# Swapping side chains in an antibody against HypA

The target was HypA from Butyricicoccus, a nickel metallochaperone involved in hydrogenase maturation. Its site centered on a helix bearing both hydrophobic and polar side chains, bordered by loops and a strand.

Target sequence: MHEGAVCREILLIAERAAQQHGIRDITGITLAVGAQSCVNPAQLQFFFEIAKQGTQASHAVLTIEQDDTITGARQEFVRGIEGD

Starting antibody Fv: VH: EVQLQESGPSLVKPSQTLSLTCSVTGDSITYYAYSWIRKFPGNKLEYMGYITSTGETDYHPSLKSRISITRDTSKNQYYLQLNSVTTEDTATYYCASASLDVWGAGTTVTVSS VL: DIVLTQSPATLSVTPGDSVSLSCRASQSINGDLHWYQQKSHESPRLLIKYASELESGIPSRFSGSGSGTDFTLSINSVETEDFGMYFCQQFFEPPLTFGGGTKLEIK

In silico complex, binder last:
């Protein structure tokens, strides 16, 4: 699992959601992570903090939540965004 | 404007612990990840590890058994501890933002008897 | 670990020359490569982000290109202030690694 690729996908999803809801400055992104996810949280935070520079999410805080109810192959979901 | 400044001893004896402080001004360390990098004699750079805006850490595998990066958000400082140093740890130590766009001035540490 | 191999190790030029510095990755890193300059007694300075994006405040004579495994830093018309060390770094996967550097020196 390449955490950099996960972060780029997270940012793409967040930007699409921001466009749909009229948010111009994303201040928060919540990611839900299942028990079978290979994501390393520290590496994900680190790569997110690099990847967000120059985007609508440049001031955003990534919150990673464990959600053991997640089943199936996809183990990482953007649960929500916050912003102005 | 974010600024970083390293501080700590310039001379450490073998087998001791090297302890360095990075003081950050111009923004809160709760907003960004920060890193320690070192430059050996001969101009080789090594990325030692990082601490994220939420306090998670990760380290270079070769250092994992003896490195610790911590922070004090009330002082807006983060720290490097490197245990059991040898002469091969002689280097200039830098603190930097995670994106490596902002670096401290560096502090040269010599490990010698 | 991803190894970055920089060549040449030393490049001797006269101010006004145009030069290219090579960085080769041991595996594909897409475009997740940054370039730094370090002059004597200074800390490294970021020049190029993501292989080709010029950092704010960096002169336009610097440019970067490449993707995958082969990357190039170009300096059009070298100025006396450009002499020093140049490093590439990958941000593709941990551990993050630097190239061995190219020394740009006056002929």
């Amino acid at each position: 699992m390449h955490e950099g690729a996960v972060c780029r996908e997270i940012l793409l999803i967040a930007e699409r959601a921001a466009q749909q809801h009229g948010i111009r400055d994303i201040t928060g992104i919540t990611l839900a992570v299942g028990a079978q996810s290979c994501v390393n949280p520290a590496q994900l935070q680190f790569f997110f903090e690099i990847a967000k520079q120059g985007t609508q999410a440049s001031h955003a805080v990534l919150t990673i939540e464990q959600d053991d109810t997640i089943t199936g192959a996809r183990q990482e979901f953007v649960r929500g965004i916050e912003g102005d | 404007e974010v600024q970083l400044q390293e501080s700590g001893p310039s001379l450490v004896k073998p087998s001791q612990t090297l302890s360095l402080t990075c003081s950050v001004t111009g923004d809160s360390i709760t907003y960004y990840a920060y890193s320690w990098i070192r430059k050996f004699p001969g101009n080789k750079l090594e990325y030692m590890g990082y601490i994220t805006s939420t306090g998670e850490t990760d380290y270079h595998p070769s250092l994992k058994s003896r490195i610790s990066i911590t922070r004090d958000t009330s002082k807006n400082q983060y720290y490097l501890q490197l245990n059991s140093v040898t002469t091969e740890d002689t280097a200039t130590y830098y603190c930097a933002s995670a994106s490596l766009d902002v670096w401290g001035a560096g502090t040269t540490v010599t490990v010698s008897s | 670990d991803i190894v970055l191999t920089q060549s040449p190790a030393t490049l001797s030029v006269t101010p006004g020359d145009s030069v290219s510095l090579s960085c080769r990755a041991s595996q594909s890193i897409n475009g997740d490569l940054h370039w730094y300059q370090q002059k004597s007694h200074e800390s490294p300075r970021l020049l190029i982000k993501y292989a080709s994006e010029l950092e704010s405040g960096i002169p336009s004579r610097f440019s970067g290109s490449g993707s995958g495994t082969d990357f190039t830093l170009s300096i059009n018309s070298v100025e006396t202030e450009d002499f020093g060390m140049y490093f590439c770094q990958q941000f593709f996967e941990p551990p993050l690694t630097f190239g061995g550097g190219t020394k740009l020196e006056i002929k």

Antibody residues are marked HC (heavy chain) or LC (light chain) and numbered sequentially along each chain; unmarked residues belong to the target. Every structure and outcome here was computed, and none was measured in a laboratory. Each trial was compared with the incumbent, the best design up to that point.

## Trial 1: HC T54R and LC E93G/L96I

HC T54 grazed Q45, LC E93 brushed H2 and F47, and LC L96 rested against F46. For binding, these swaps were predicted to be strongly detrimental, and the starting design stayed. The variant could not be placed reliably on the target, so no contacts explained the loss.

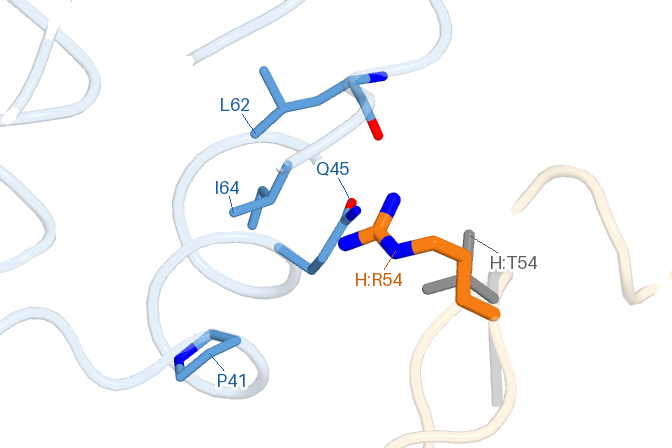
HC T54R is overlaid on the earlier pose near P41, Q45 and L62, with the old side chain gray, the new one orange and target residues blue. Throughout, dashed lines are the polar contacts of just the one model drawn; the text goes by what most predictions agree on, which may be fewer bonds.

## Trial 2: LC L96F

LC L96, in CDR-L3, lay against F46. Following the swap, the target was predicted to be bound far better, and the variant became the incumbent. LC F96 reached both F46 and F47, probably because its broader ring suited this aromatic pair. Elsewhere, HC Y32 gained a hydrogen bond to the S58 backbone, HC A33 met F46, and HC A98 met I50.

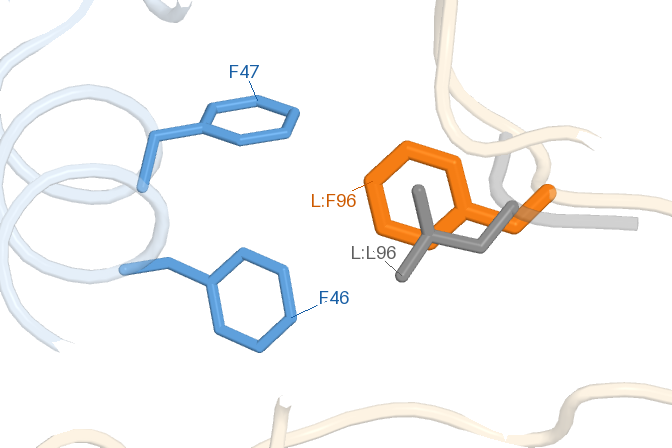
LC L96F is shown with target F46 and F47.

## Trial 3: HC S99W and LC F92N/P94N

HC S99, in CDR-H3, touched I50 and hydrogen-bonded to Q53, while LC F92 engaged H2 and LC P94 touched Q43. In this variant, the modelled interaction was greatly weakened, and the swaps were dropped. HC W99 still met I50 and Q53 but lacked the hydrogen bond, LC N92 shifted to M1, and LC N94 only skimmed Q43. Any of these changes could have contributed.

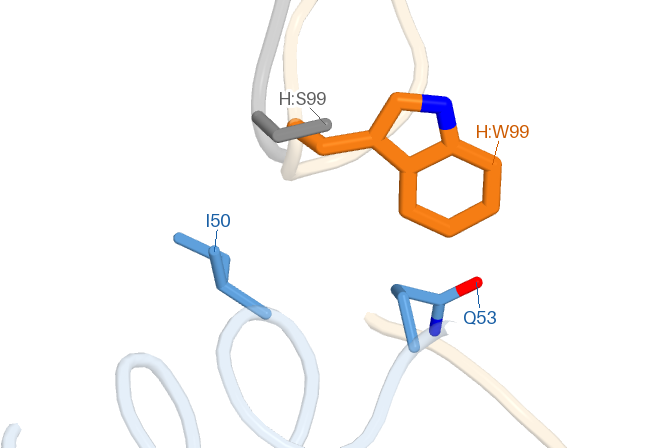
HC S99W is shown with target I50 and Q53.

## Trial 4: HC Y31S/S99N and LC F91L

HC Y31, in CDR-H1, leaned on H59 and bonded through its backbone to K52. HC S99 contacted I50 and Q53, and LC F91 touched F46. The predicted effect on binding was detrimental, so the incumbent stood. LC L91 kept the F46 contact, but HC S31 lost H59 and HC N99 lost the Q53 hydrogen bond, leaving more than one plausible cause.

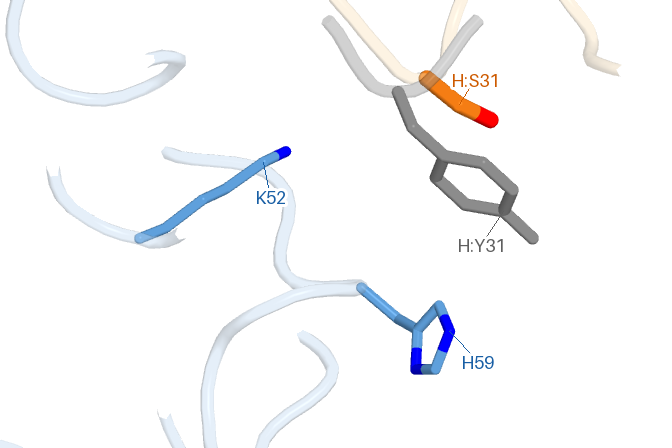
HC Y31S is shown with target K52 and H59.

## Trial 5: HC Y31S

Here only HC Y31, the partner of K52 and H59, changed. As far as binding went, the swap was computed to be detrimental and was discarded. The backbone bond to K52 survived, but the H59 contact vanished, as did the bond from HC Y32 to S58. Serine was probably too short to support this edge of the interface.

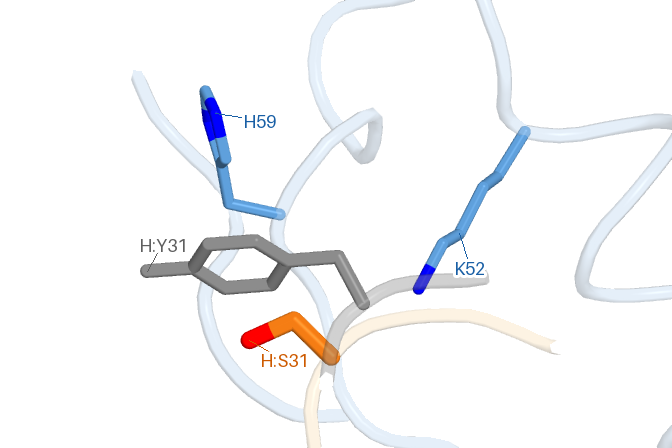
The lone HC Y31S swap appears beside target K52 and H59.

## Trial 6: HC T52N/S99Q and LC F96Y

HC T52, in CDR-H2, sat against Q45 and F46, HC S99 against I50 and Q53, and LC F96 against F46 and F47. After these swaps, the target was expected to be bound far worse than by the incumbent, which remained. No dependable pose emerged. Extra polar atoms near F46 may have been costly to bury, but no swap was isolated.

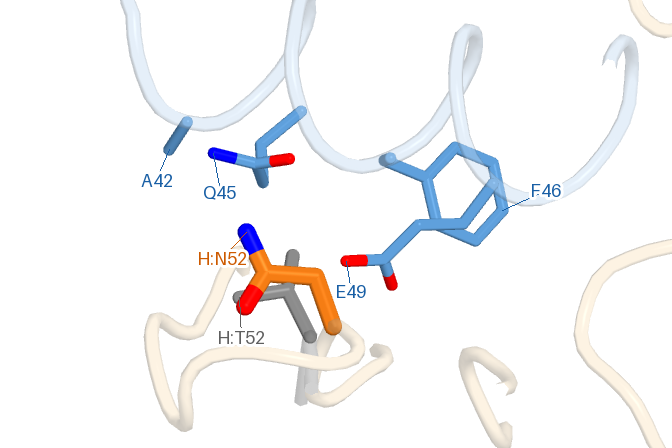
HC T52N is overlaid on the earlier pose near target A42, Q45, F46 and E49.

## Trial 7: HC Y31T/A33S

HC Y31 engaged K52 and H59, while HC A33 nestled against F46 and E49, its backbone bonding to the latter. The predicted interaction was greatly weakened, and neither swap was kept. HC T31 merely grazed E49 and K52, and HC S33 lost both the F46 contact and the backbone bond. Together they seemed to unseat CDR-H1.

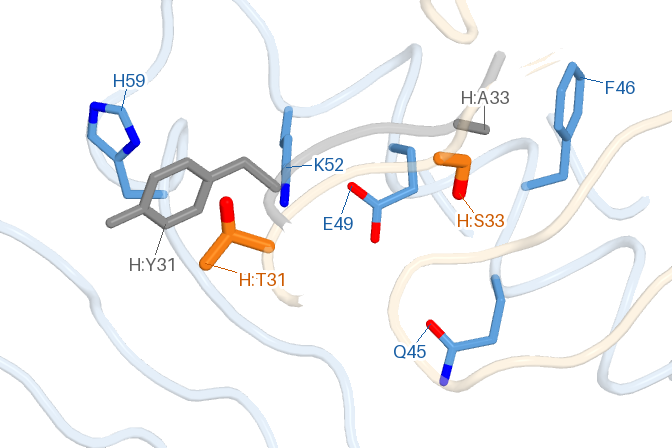
HC Y31T/A33S is shown with target F46, E49, K52 and H59.

## Trial 8: HC Y32D

HC Y32 lay among E49, K52, Q53 and H59 and hydrogen-bonded to the S58 backbone. The computed effect on binding was detrimental, leaving the incumbent in place. HC D32 made only a hydrogen bond to Q53, while HC S99 lost its hold on I50 and Q53. A short, charged side chain apparently could not replace the ring's broad coverage.

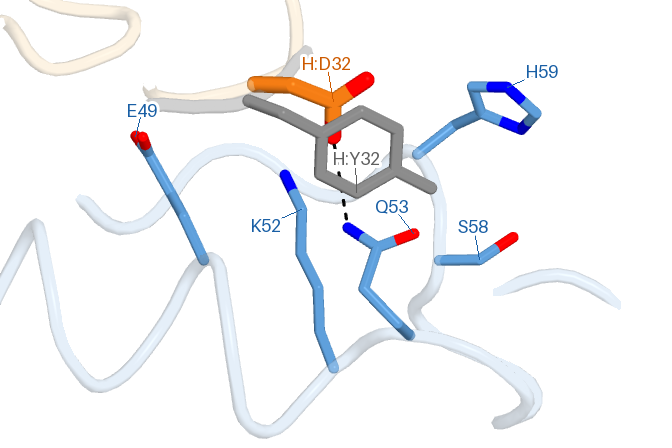
HC Y32D is shown with target E49, K52, Q53, S58 and H59.

## Trial 9: LC F91S/P94V

In CDR-L3, LC F91 touched F46 and LC P94 touched Q43. For binding, the pair was predicted to be beneficial, and both were carried forward. LC S91 only brushed F47, but LC V94 covered Q43, F46 and F47, and LC F96 now reached I50. Valine may have fitted the hydrophobic patch better while serine freed space, though their contributions were not separated.

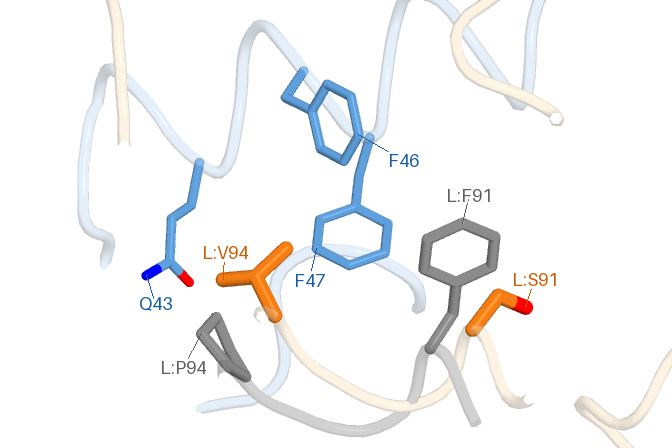
LC F91S/P94V is shown with target Q43, F46 and F47.

## Trial 10: HC T54Q/E56L and LC N30G

HC T54 scarcely reached Q45 and E49, HC E56 rested on A42, and LC N30 had no lasting contact. Following these swaps, the target was predicted to be bound better, making this the incumbent. HC Q54 hydrogen-bonded to Q45 and the L62 backbone, HC L56 covered P41, A42 and Q45, and LC G30 stayed out of contact. HC Y50 and HC T52 also gained hydrogen bonds. Glutamine's reach and leucine's nonpolar surface plausibly helped, but the credit belonged to the set.

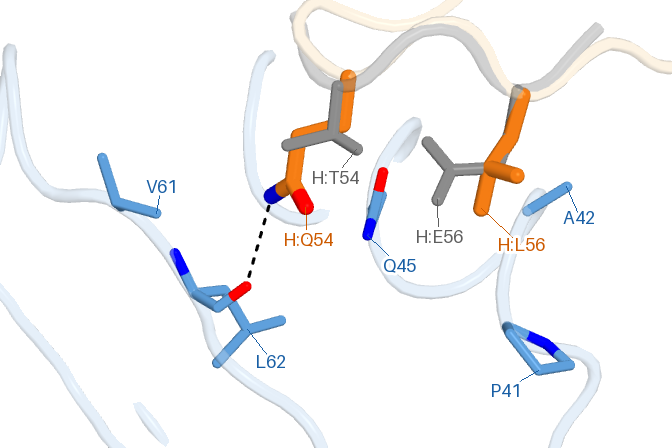
HC T54Q/E56L is shown with target P41, A42, Q45 and L62.

## Trial 11: HC S53D/T57N/D101E

HC S53 hydrogen-bonded to E49 through both side chain and backbone, whereas HC T57 grazed A42 and HC D101 grazed Q53. In this variant, the modelled interaction was much weakened, and the incumbent held. HC D53 lost those bonds and put a negative charge beside E49. Repulsion seemed the likeliest cause, since the other swapped positions stayed peripheral.

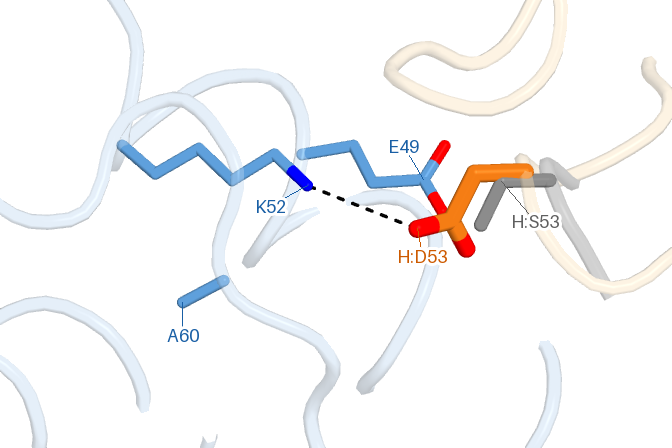
HC S53D is shown with target E49, K52 and A60.

## Trial 12: HC Y50V and LC F92Y

HC Y50 pressed on A42 and F46 and hydrogen-bonded to the backbones of A42 and Q43. LC F92 touched H2. The predicted effect on binding was strongly detrimental, and both swaps were dropped. LC Y92 still met H2, but HC V50 retained only F46, suggesting that the tyrosine's length and hydroxyl were missed there.

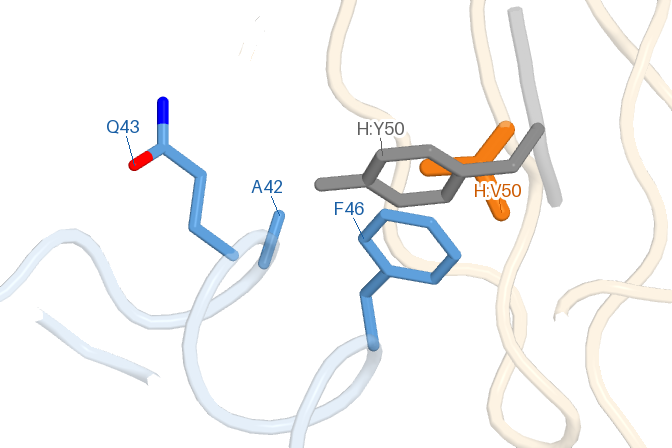
HC Y50V is shown with target A42, Q43 and F46.

## Trial 13: LC F92L

LC F92 leaned on H2, outside the central helix. As far as predicted binding went, the swap was neutral, and the incumbent stayed. Leucine made the same contact, so an aromatic ring appeared unnecessary here.

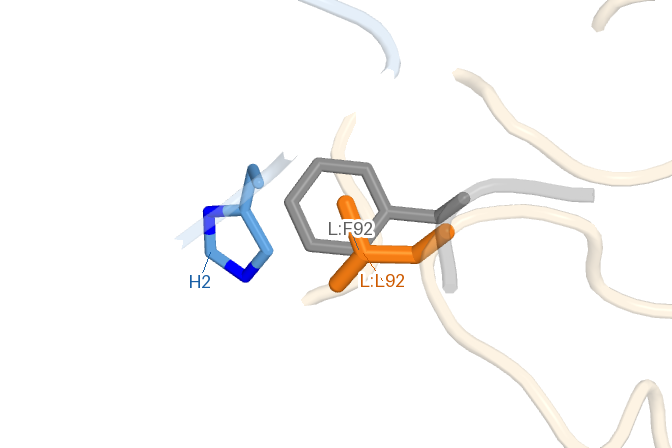
LC F92L is shown with target H2.

## Trial 14: HC T52I

HC T52 fitted against Q45 and F46 and hydrogen-bonded to Q45. After the swap, the target was expected to be bound far worse, so threonine remained. Isoleucine touched both residues but could not form the bond, and HC Y50 lost its bonds to A42 and Q43. A small hydroxyl-bearing side chain probably let this polar network form.

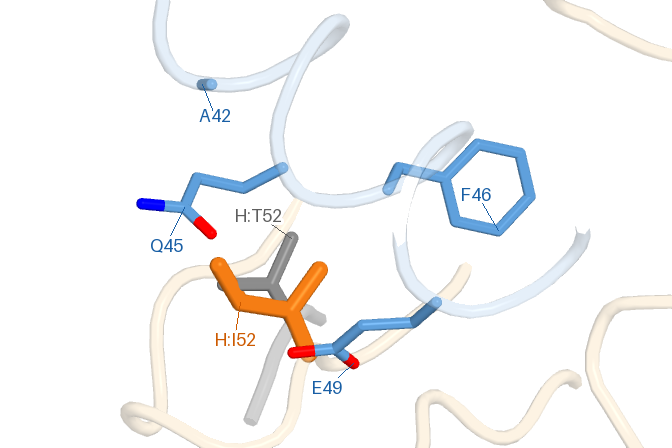
HC T52I is shown with target A42, Q45, F46 and E49.

## Trial 15: HC Y32P/S99T

HC Y32 engaged K52, Q53 and the S58 backbone, while HC S99 engaged I50 and Q53. The computed interaction was greatly weakened, and the pair was rejected. HC P32 just skimmed E49, HC T99 kept only I50, and HC Y31 and HC A33 lost their backbone bonds. Proline's constrained backbone may have distorted CDR-H1.

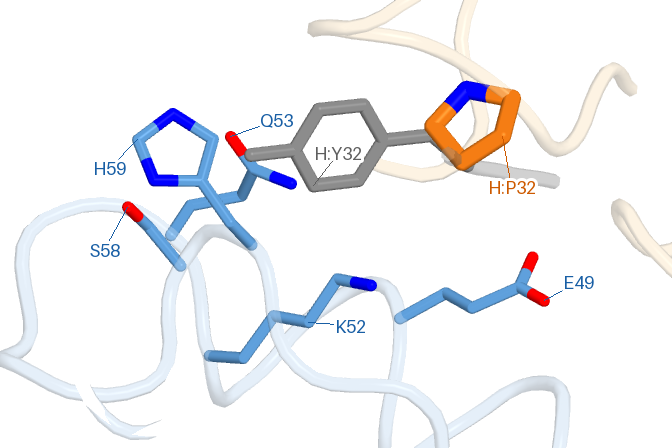
HC Y32P is shown with target E49, K52, Q53 and S58.

## Trial 16: LC D32W

LC D32, in CDR-L1, had formed a salt bridge with R8 at the start but had no stable contact in the incumbent. The predicted effect on binding was neutral, and the swap was not adopted. Tryptophan reached H2, G4 and R8, yet covering this outlying surface apparently brought no net benefit.

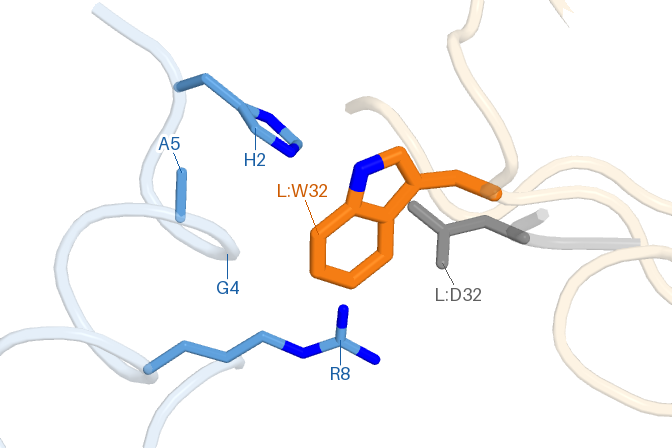
LC D32W is shown with target H2, G4, A5 and R8.

## Trial 17: HC Y32F/T52K/S99R

HC Y32 hydrogen-bonded to the S58 backbone, HC T52 to Q45, and HC S99 to Q53. For binding, these swaps were predicted to be strongly detrimental, and the incumbent stood. The pose was too uncertain to interpret, although losing the hydroxyls and introducing long, charged side chains were plausible costs.

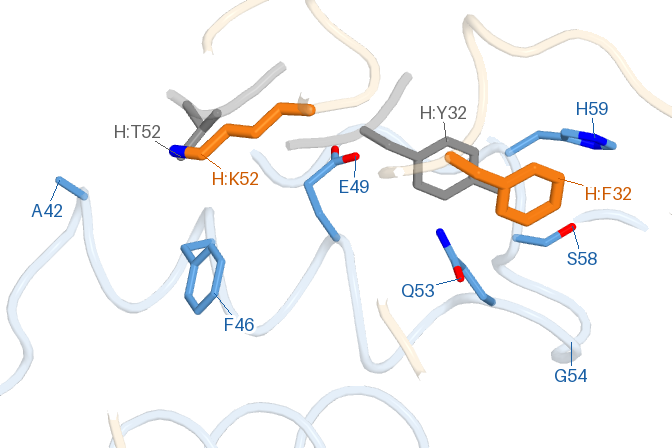
HC Y32F/T52K is shown with target F46, E49, Q53 and S58.

## What the predictions favored

The best design carried HC T54Q/E56L and LC N30G/F91S/P94V/L96F, and was predicted to bind far better than the start.

Its sequence: VH: EVQLQESGPSLVKPSQTLSLTCSVTGDSITYYAYSWIRKFPGNKLEYMGYITSQGLTDYHPSLKSRISITRDTSKNQYYLQLNSVTTEDTATYYCASASLDVWGAGTTVTVSS VL: DIVLTQSPATLSVTPGDSVSLSCRASQSIGGDLHWYQQKSHESPRLLIKYASELESGIPSRFSGSGSGTDFTLSINSVETEDFGMYFCQQSFEVPFTFGGGTKLEIK

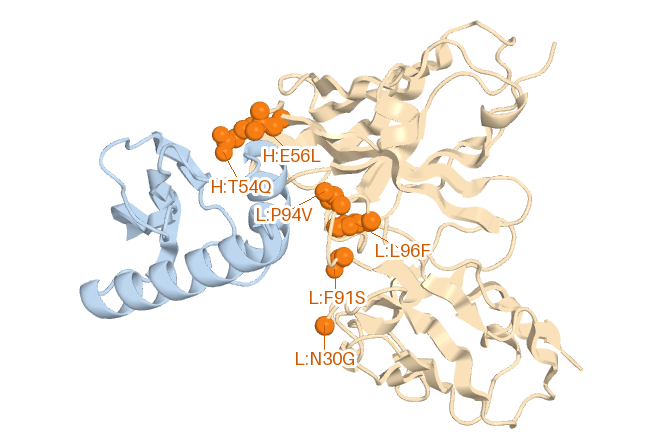
The whole complex shows the target in pale blue, the binder in pale orange and side chains differing from the start as orange spheres.

The predictions favored hydrophobic cover over F46, F47 and I50. The clearest evidence was for the aromatic LC F96, which worked alongside LC V94 and the small HC A33 and HC A98. Nearby, the nonpolar HC L56 covered P41 and A42.

Around that core, they favored uncharged hydrogen-bonding side chains: HC Y50 toward the helix backbone, HC T52 and HC Q54 toward Q45, HC S53 toward E49, and HC S99 toward Q53. The large rings of HC Y31 and HC Y32 suited the edge formed by K52, Q53, S58 and H59.

They disfavored shrinking those rings or making HC T52 nonpolar. Combined swaps also argued, less directly, against an acid beside E49, a shorter HC Y50 or replacing HC S99. Near the target's N-terminus, leucine could stand in for LC F92, and added bulk at LC D32 brought no predicted gain.